# Substitutions in an antibody Fv against an acidic loop of arsenate reductase

The site on this bacterial arsenate reductase is a short, acidic loop and the helices on either side of it. It offers little hydrophobic surface, so a binder has to cover charged and polar groups while making up for the water they lose. The structures and effects described here come from a structure prediction model, and real binding may differ.

Target: MAIEFWHNPRCSKSRQALALLQDAGAAVTVVEYLKTPPTQKRLKEVIALLGVEPREAMRTKDKLYRDLELDEVSHQALIKEMAENPILIERPIAISGEKAVIGRPPETVLALL

Starting Fv: VH: QVQLVQSGAEVKKPGASVKVSCKAFGYIDTSKALHWVRQAPGQGLEWVGWIIFEDGATNYAQKFQGRVTMTRDTSISTAYMELSRLRSDDTAVYYCARDLEGVSGLAIWGQGTMVTVSS VL: DIQMTQSPSSVSASVGDRVTIACRASESIDNRLNWYQQRPGKAPQLLIYAADKLHSGVPSRFSGSGSGTDFTLTINSLQPEDFATYYCQQRFNDPKTFGGGTKLEIK

In silico complex, binder last:
């Protein structure tokens, strides 16, 4: 069963999590979400699998998050902003079937195995 | 053109509650906050809190926590601010205000509602 | 809470003067500072947002500057209609605190 992995190669935790899955022999489909942004529909699906509120799947310390004042907007607007500005999405995210995790710490992705 | 129209002036006794309404006319982005700001006679502006129309989420200044409740009725595009256990120092003009699209500042203001609390 | 200190609390100036109003935050608020004008008996009106961005319809004689903790509103060539009270407000976090205001008297 292939794990869909939302990867940012510039992020050390994203690289560490990917390596853990590959070293374990998992089949991984890497999605560079900054180059191929997820749709709003896909974001809703993945956030539901994560079992979190949309804001918990975001990089709330990012300058853009503050510039857009996202503490003061609805959950639907947060999902729209993540789709339009994928830099706002917390990384990495690993998805396997009906399960998803945020790889922070990186070892968390091993729960999908 | 966006307009915010507030309910009329209120006179209350200490210990009572007041509920001020703010009706939006024209297009508004319901995913963004509507703010409440008050101004006591001869004094400066004081932020009370905000509410989001779309999901009803709120945030209040600590000073008003436990005494203020903000609600909305999306079917009539109206926000409400209720302040309980009124004191004489709650006498103020109460404003609703919100951002205009693309503007990170309170560009649209209601006309204000005078609330007078007299013993 | 972030405290916003305005100075001066009042100022008298003549038509055509250049006036500056200062606003200082108790901690860094980046560029998250707005300026409002309030004429007697009226609701406040937004002048400047994000420290230096002029709101639509505001005369170009108004300008804002600053970042971090220290901010300035400048009115070049003061006009009679500029008689008002001016407030700064931080938007960095809740509560969205205002400064105490600066009353500008023309004469």
């Amino acid at each position: 069963m292939a794990i869909e992995f939302w990867h940012n190669p510039r992020c050390s935790k994203s690289r560490q999590a990917l390596a853990l899955l590959q070293d374990a022999g998992a089949a991984v489909t890497v999605v560079e979400y900054l180059k191929t942004p997820p749709t709003q529909k896909r974001l809703k699906e993945v956030i539901a699998l994560l079992g979190v509120e949309p804001r918990e799947a975001m990089r709330t310390k990012d300058k853009l998050y503050r510039d857009l004042e996202l503490d003061e907007v609805s959950h639907q607007a947060l999902i729209k902003e993540m789709a339009e500005n994928p830099i706002l999405i917390e990384r990495p995210i690993a998805i396997s079937g009906e399960k998803a995790v945020i790889g922070r710490p990186p070892e968390t992705v091993l729960a999908l195995l | 053109q966006v307009q915010l129209v507030q309910s009329g002036a209120e006179v209350k006794k200490p210990g009572a509650s007041v509920k001020v309404s703010c009706k939006a006319f024209g297009y508004i982005d319901t995913s963004k906050a509507l703010h409440w700001v008050r101004q006591a006679p001869g004094q400066g502006l004081e932020w009370v809190g905000w509410i989001i129309f779309e999901d009803g989420a709120t945030n209040y200044a600590q000073k008003f926590q436990g005494r203020v409740t903000m609600t909305r009725d999306t079917s009539i595009s109206t926000a409400y601010m209720e302040l309980s256990r009124l004191r004489s120092d709650d006498t103020a003009v109460y404003y609703c205000a919100r951002d205009l699209e693309g503007v990170s500042g309170l560009a649209i203001w209601g006309q204000g509602t005078m609330v007078t609390v007299s013993s | 809470d972030i405290q916003m200190t305005q100075s001066p609390s009042s100022v008298s100036a003549s038509v055509g003067d250049r006036v500056t109003i200062a606003c200082r935050a108790s901690e860094s608020i980046d560029n998250r500072l707005n300026w409002y004008q309030q004429r007697p008996g009226k609701a406040p009106q937004l002048l400047i947002y994000a420290a230096d961005k002029l709101h639509s319809g505001v005369p170009s004689r108004f300008s804002g500057s600053g970042s971090g903790t220290d901010f300035t509103l400048t009115i070049n060539s003061l006009q009679p209609e500029d008689f008002a009270t001016y407030y700064c407000q931080q938007r960095f976090n809740d509560p969205k605190t205002f400064g105490g205001g600066t009353k500008l008297e023309i004469k």

Numbering is sequential along each chain and follows no antibody scheme. Initially, VL faces target Arg66, Asp67, Glu69 and Glu72, while VH mainly covers Glu72 through Gln76. Each step is compared with the reference, the best design so far.

## Step 1: VH D55Q

VH Asp55 in CDR-H2 rests against target Ser74. Replacing it with glutamine is predicted to be harmful, so aspartate stays. The variant cannot be placed confidently, which leaves open whether the lost charge or the altered shape is responsible.

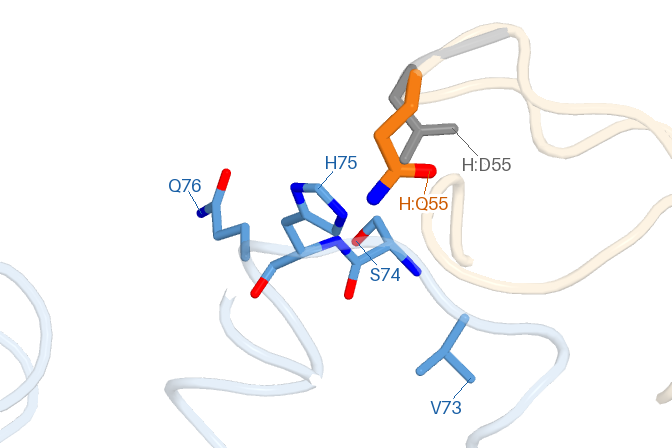
VH D55Q is overlaid on the reference pose, with the old side chain gray, the new one orange, and target Val73, Ser74, His75 and Gln76 blue. Here and below, any dashes link polar atoms that lie close in one sampled model; some don't hold up in repeat predictions, and the text doesn't count them.

## Step 2: VL R32L

Leucine replaces VL Arg32 in CDR-L1, which forms a salt bridge with target Asp67, lies against Arg66 and hydrogen-bonds to that residue's backbone. Predicted binding is reduced, and the reference stands. No reliable pose emerges, but a leucine side chain can make neither polar interaction, a plausible reason for the loss.

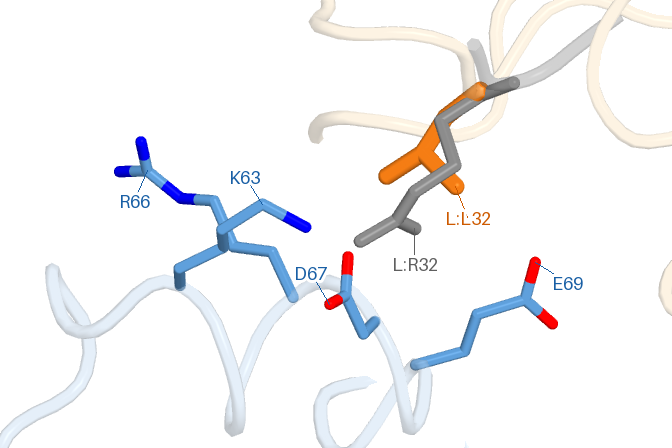
VL R32L is shown with target Lys63, Arg66, Asp67 and Glu69.

## Step 3: VH I52K

VH Ile52 in CDR-H2, lying across target Glu72, Val73 and Ser74, becomes lysine. The calculation strongly disfavors this substitution, and it is dropped. The variant's placement is uncertain. Even beside an acidic loop, a flexible, charged side chain may substitute poorly for compact nonpolar packing.

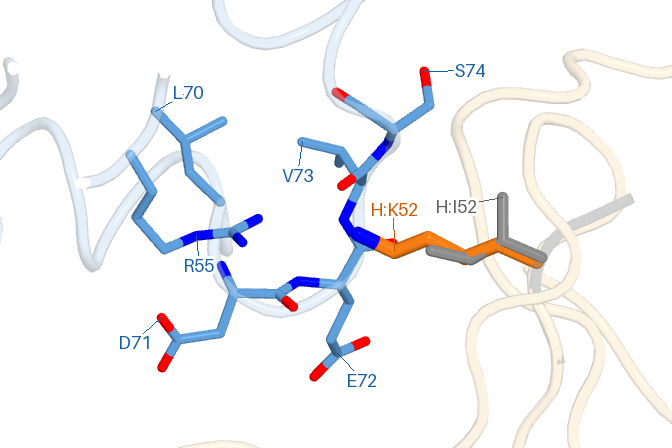
VH I52K is superimposed on the reference pose near target Arg55 and Leu70 through Ser74.

## Step 4: VL K96R

Arginine takes the place of VL Lys96 in CDR-L3, which contacts target Glu72 and forms a salt bridge with it. Predicted binding is improved, making this the new reference. Arginine keeps both interactions, while VH Ile52 loses its contact with that glutamate. The broader guanidinium group probably offers better geometry for pairing with a carboxylate.

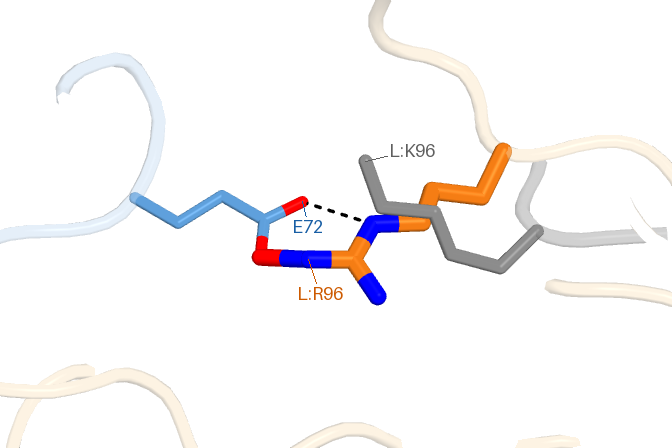
VL K96R appears beside target Glu72.

## Step 5: VH A57S

VH Ala57 in CDR-H2, which has no consistent contact with the target, is changed to serine. The substitution is computed to be favorable and is carried forward. Serine finds no regular partner at this step either, so the contacts do not explain the gain.

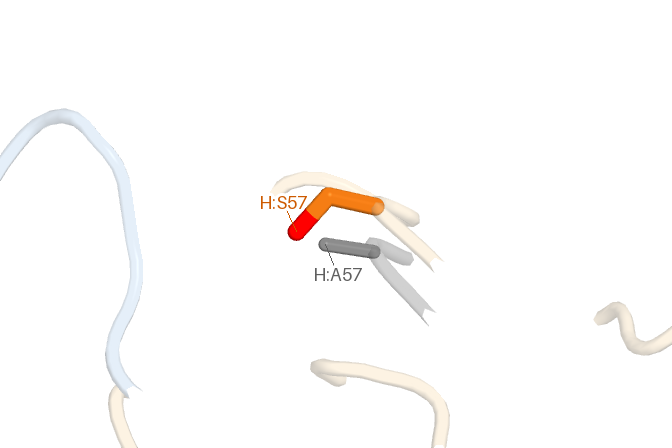
VH A57S is shown with no target residue near enough to draw.

## Step 6: VH S31I

Isoleucine replaces VH Ser31 in CDR-H1, whose backbone hydrogen-bonds to the backbone of target Ser74. This is predicted to be very harmful, and serine is retained. The hydrogen bond survives, and isoleucine even adds contact with target Ala77. The contacts thus leave the loss unexplained, although a bulky, branched residue might strain such a close backbone approach.

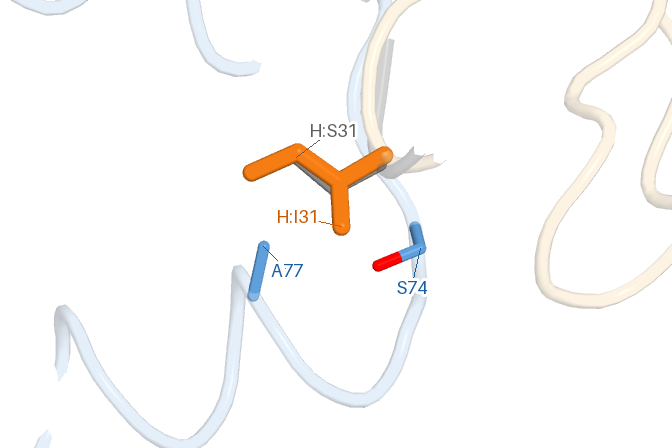
VH S31I is drawn with target Ser74 and Ala77.

## Step 7: VL D94M

VL Asp94 in CDR-L3 sits against target Glu72, bringing two negative charges together. Methionine here is predicted to be helpful and joins the reference. It lies against target Asp71, while VH Asp99 now comes near target Glu72. Removing the repulsion at VL position 94 probably contributes, but its effect cannot be separated from that of the new packing.

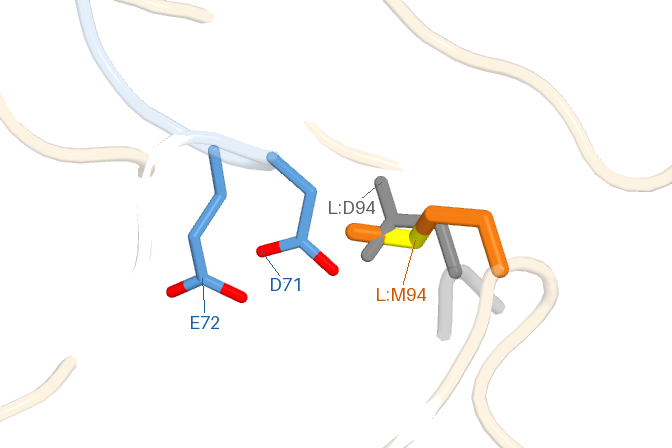
VL D94M is shown alongside target Asp71 and Glu72.

## Step 8: VH D99P

Proline is substituted for VH Asp99 in CDR-H3, whose carboxylate is close to those of target Glu69 and Glu72. The result is computed to be unfavorable, so aspartate remains. Proline only grazes target Glu72, and VH Ser104 loses its hydrogen bond to target Glu69. Constraining the backbone may disturb CDR-H3 enough to outweigh any relief of repulsion.

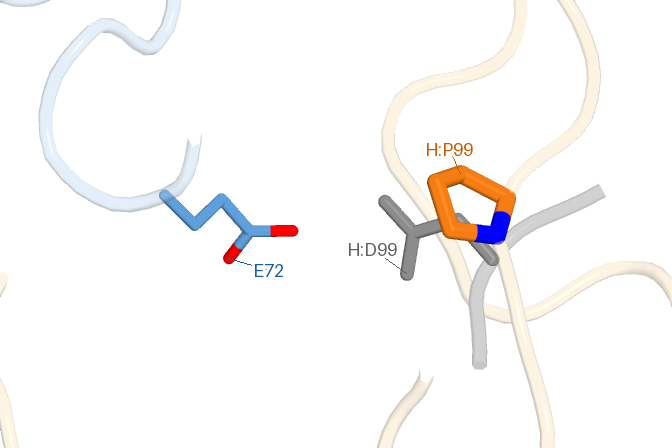
VH D99P is pictured with target Glu72.

## Step 9: VL R32E

Glutamate reverses the charge of VL Arg32, the partner of target Arg66 and Asp67. Predicted binding is reduced, and arginine is kept. The glutamate makes only marginal contact with target Arg66, and the salt bridge disappears. Hydrogen bonds from VH Ser104 to target Glu69 and from VL Asn93 to target Arg66 also go. Taken with the leucine result, this suggests that the position depends on arginine's positive charge and hydrogen-bond donors.

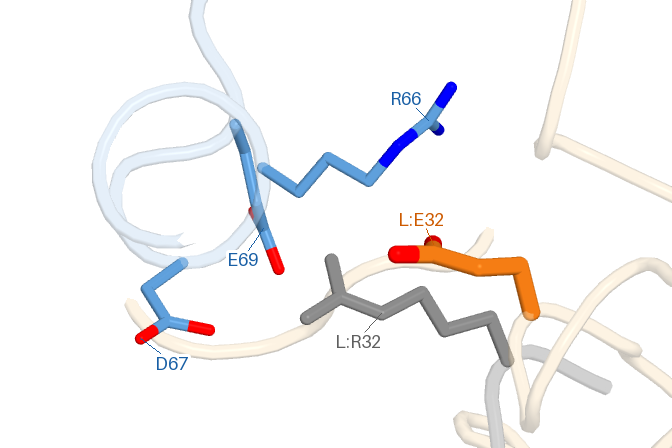
VL R32E appears with target Arg66, Asp67 and Glu69.

## Step 10: VH W50Y

VH Trp50 in CDR-H2, resting on target Glu72, is exchanged for tyrosine. Predicted binding is essentially unchanged, and the reference keeps tryptophan. Tyrosine contacts target Asp71 and Glu72 and hydrogen-bonds to the Asp71 backbone. Either aromatic side chain seems adequate, with the new bond perhaps compensating for the smaller ring surface.

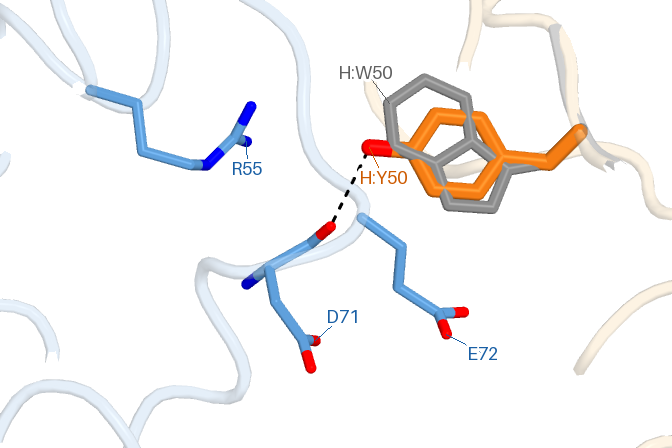
VH W50Y is drawn with target Arg55, Asp71 and Glu72.

## Step 11: VH E54D

VH Glu54 in CDR-H2 touches target Ser74 and hydrogen-bonds to it. Shortening it to aspartate is disfavored by the calculation, so glutamate stays. Aspartate scarcely reaches the serine, and the bond is lost. Since the charge is the same, reach is the likely difference.

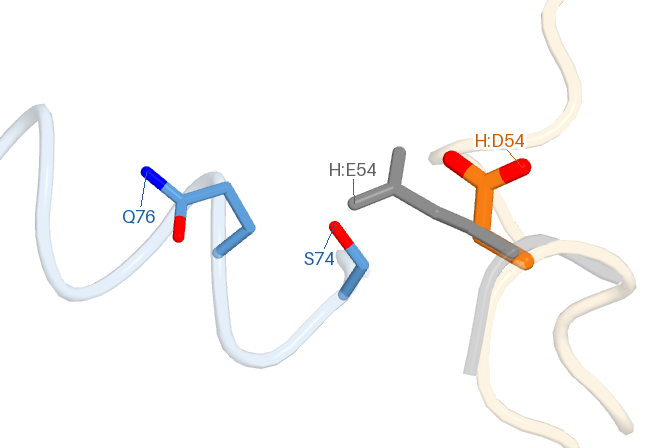
VH E54D is shown near target Ser74 and Gln76.

## Step 12: VL F92Y

Tyrosine adds a hydroxyl to VL Phe92 in CDR-L3, which lies against target Arg66. The substitution is predicted to be harmless, with no clear gain, and is not adopted. Tyrosine preserves the packing and hydrogen-bonds to that arginine through both backbone and side chain. These bonds may do little more than replace bonds to water.

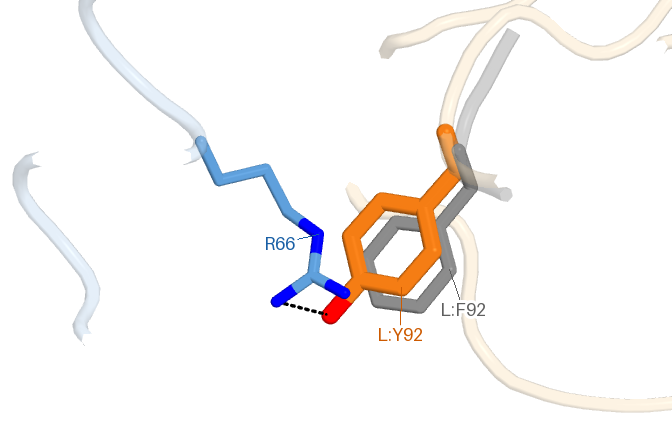
VL F92Y is pictured beside target Arg66.

## Step 13: VH D55P

In the current reference, VH Asp55 contacts target Ser74 and hydrogen-bonds to the backbone of His75. With proline in its place, predicted binding is sharply reduced, and the variant is set aside. Proline has no persistent target contact, the pose shifts, and VH Glu54 loses both its packing and its hydrogen bond with target Ser74. Losing the carboxylate while restricting the backbone probably unsettles this part of CDR-H2.

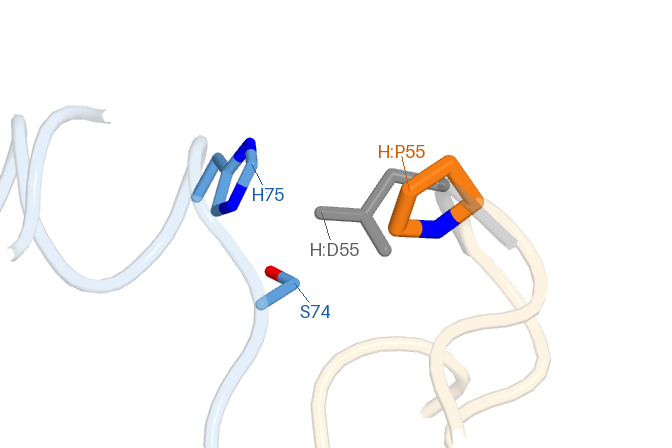
VH D55P appears with target Ser74 and His75.

## Step 14: VH D55N

Asparagine puts a neutral amide of similar size at VH Asp55, which meets target Ser74 and the His75 backbone. This is computed to be highly unfavorable, and the reference holds. There is no dependable pose to interpret. All three replacements at this position remove the negative charge, however, suggesting that the carboxylate itself matters, perhaps as a strong acceptor for the target backbone.

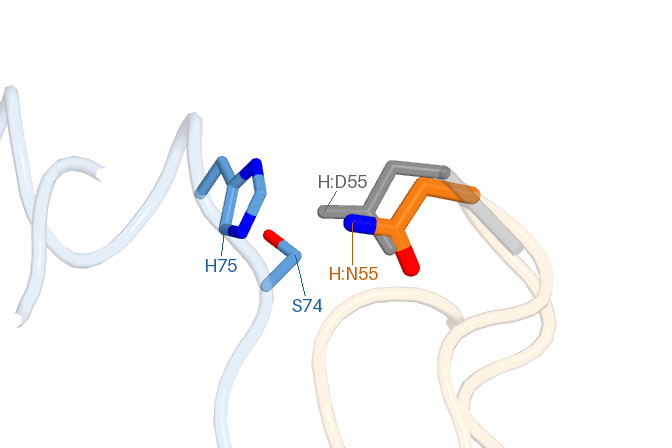
VH D55N is drawn beside target Ser74 and His75.

## Step 15: VH S104D

VH Ser104 in CDR-H3, hydrogen-bonded to target Glu69, becomes aspartate. The calculation disfavors the substitution, and serine is kept. The new carboxylate presses against that of Glu69, while VH Asp99 is no longer close to it. VL Arg91 gains packing with target Glu69, as do VH His35 and VL Arg96 with target Glu72. These additions apparently cannot repay the exchange of a hydrogen bond for repulsion.

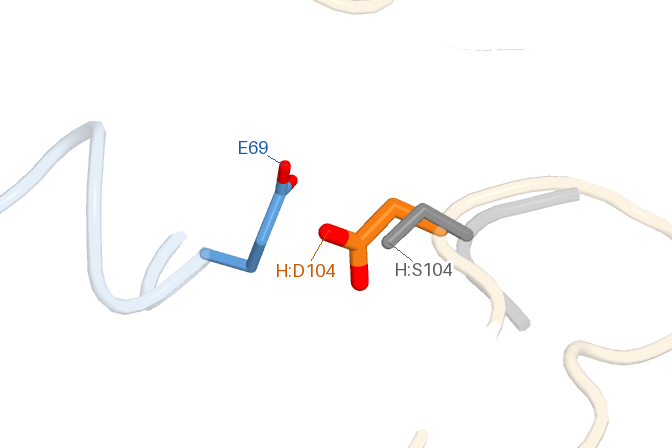
VH S104D is shown with target Glu69.

## VH A57S + VL D94M + VL K96R

The best design carries these three substitutions, and its predicted binding is much improved over the start. Its interface is modelled with moderate confidence.

Final Fv: VH: QVQLVQSGAEVKKPGASVKVSCKAFGYIDTSKALHWVRQAPGQGLEWVGWIIFEDGSTNYAQKFQGRVTMTRDTSISTAYMELSRLRSDDTAVYYCARDLEGVSGLAIWGQGTMVTVSS VL: DIQMTQSPSSVSASVGDRVTIACRASESIDNRLNWYQQRPGKAPQLLIYAADKLHSGVPSRFSGSGSGTDFTLTINSLQPEDFATYYCQQRFNMPRTFGGGTKLEIK

In this model, VL Arg96 forms salt bridges with both target Asp71 and Glu72, and VL Met94 rests against Asp71. VH Ser57 touches target His75, a contact that was not established when the serine was introduced.

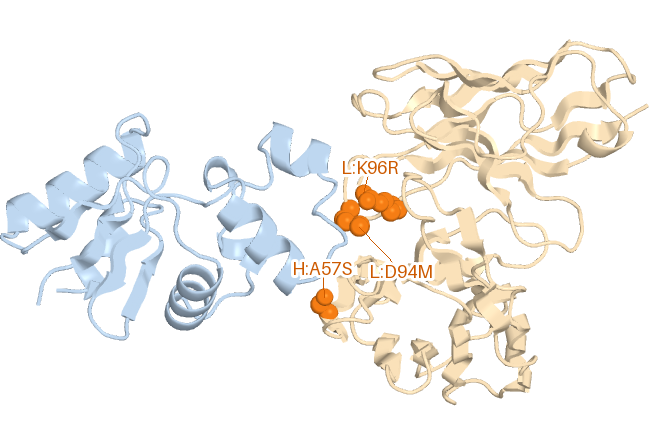
The whole final complex shows the target in pale blue and the binder in pale orange, with side chains that differ from the start as orange spheres.

## What this target wants from a binder

The predictions favor positive side chains on VL facing the target's acids: Arg32 at Asp67, Arg91 at Glu69 and Glu72, and Arg96 at Asp71 and Glu72. Of these, VL Arg91 is supported only by its contacts, since it is never varied. Methionine is preferred to aspartate at VL position 94. Aromatic residues at VH 50 and VL 92 cover target Glu72 and Arg66 respectively, and tyrosine does about as well at either position.

On VH, the calculation favors closely fitted side chains around target Val73 through His75: a small Ser31, a nonpolar Ile52, a Glu54 long enough to reach Ser74, and the carboxylate of Asp55. It also prefers the neutral hydroxyl of VH Ser104 opposite target Glu69.

The predictions argue against acids at VL 32 and VH 104, isoleucine at VH 31, lysine at VH 52, and proline at VH 55 or 99. Although the site is acidic, each position appears to need chemistry suited to its immediate partner, with basic or neutral groups favored against the carboxylates and acidic ones beside target Ser74 and His75.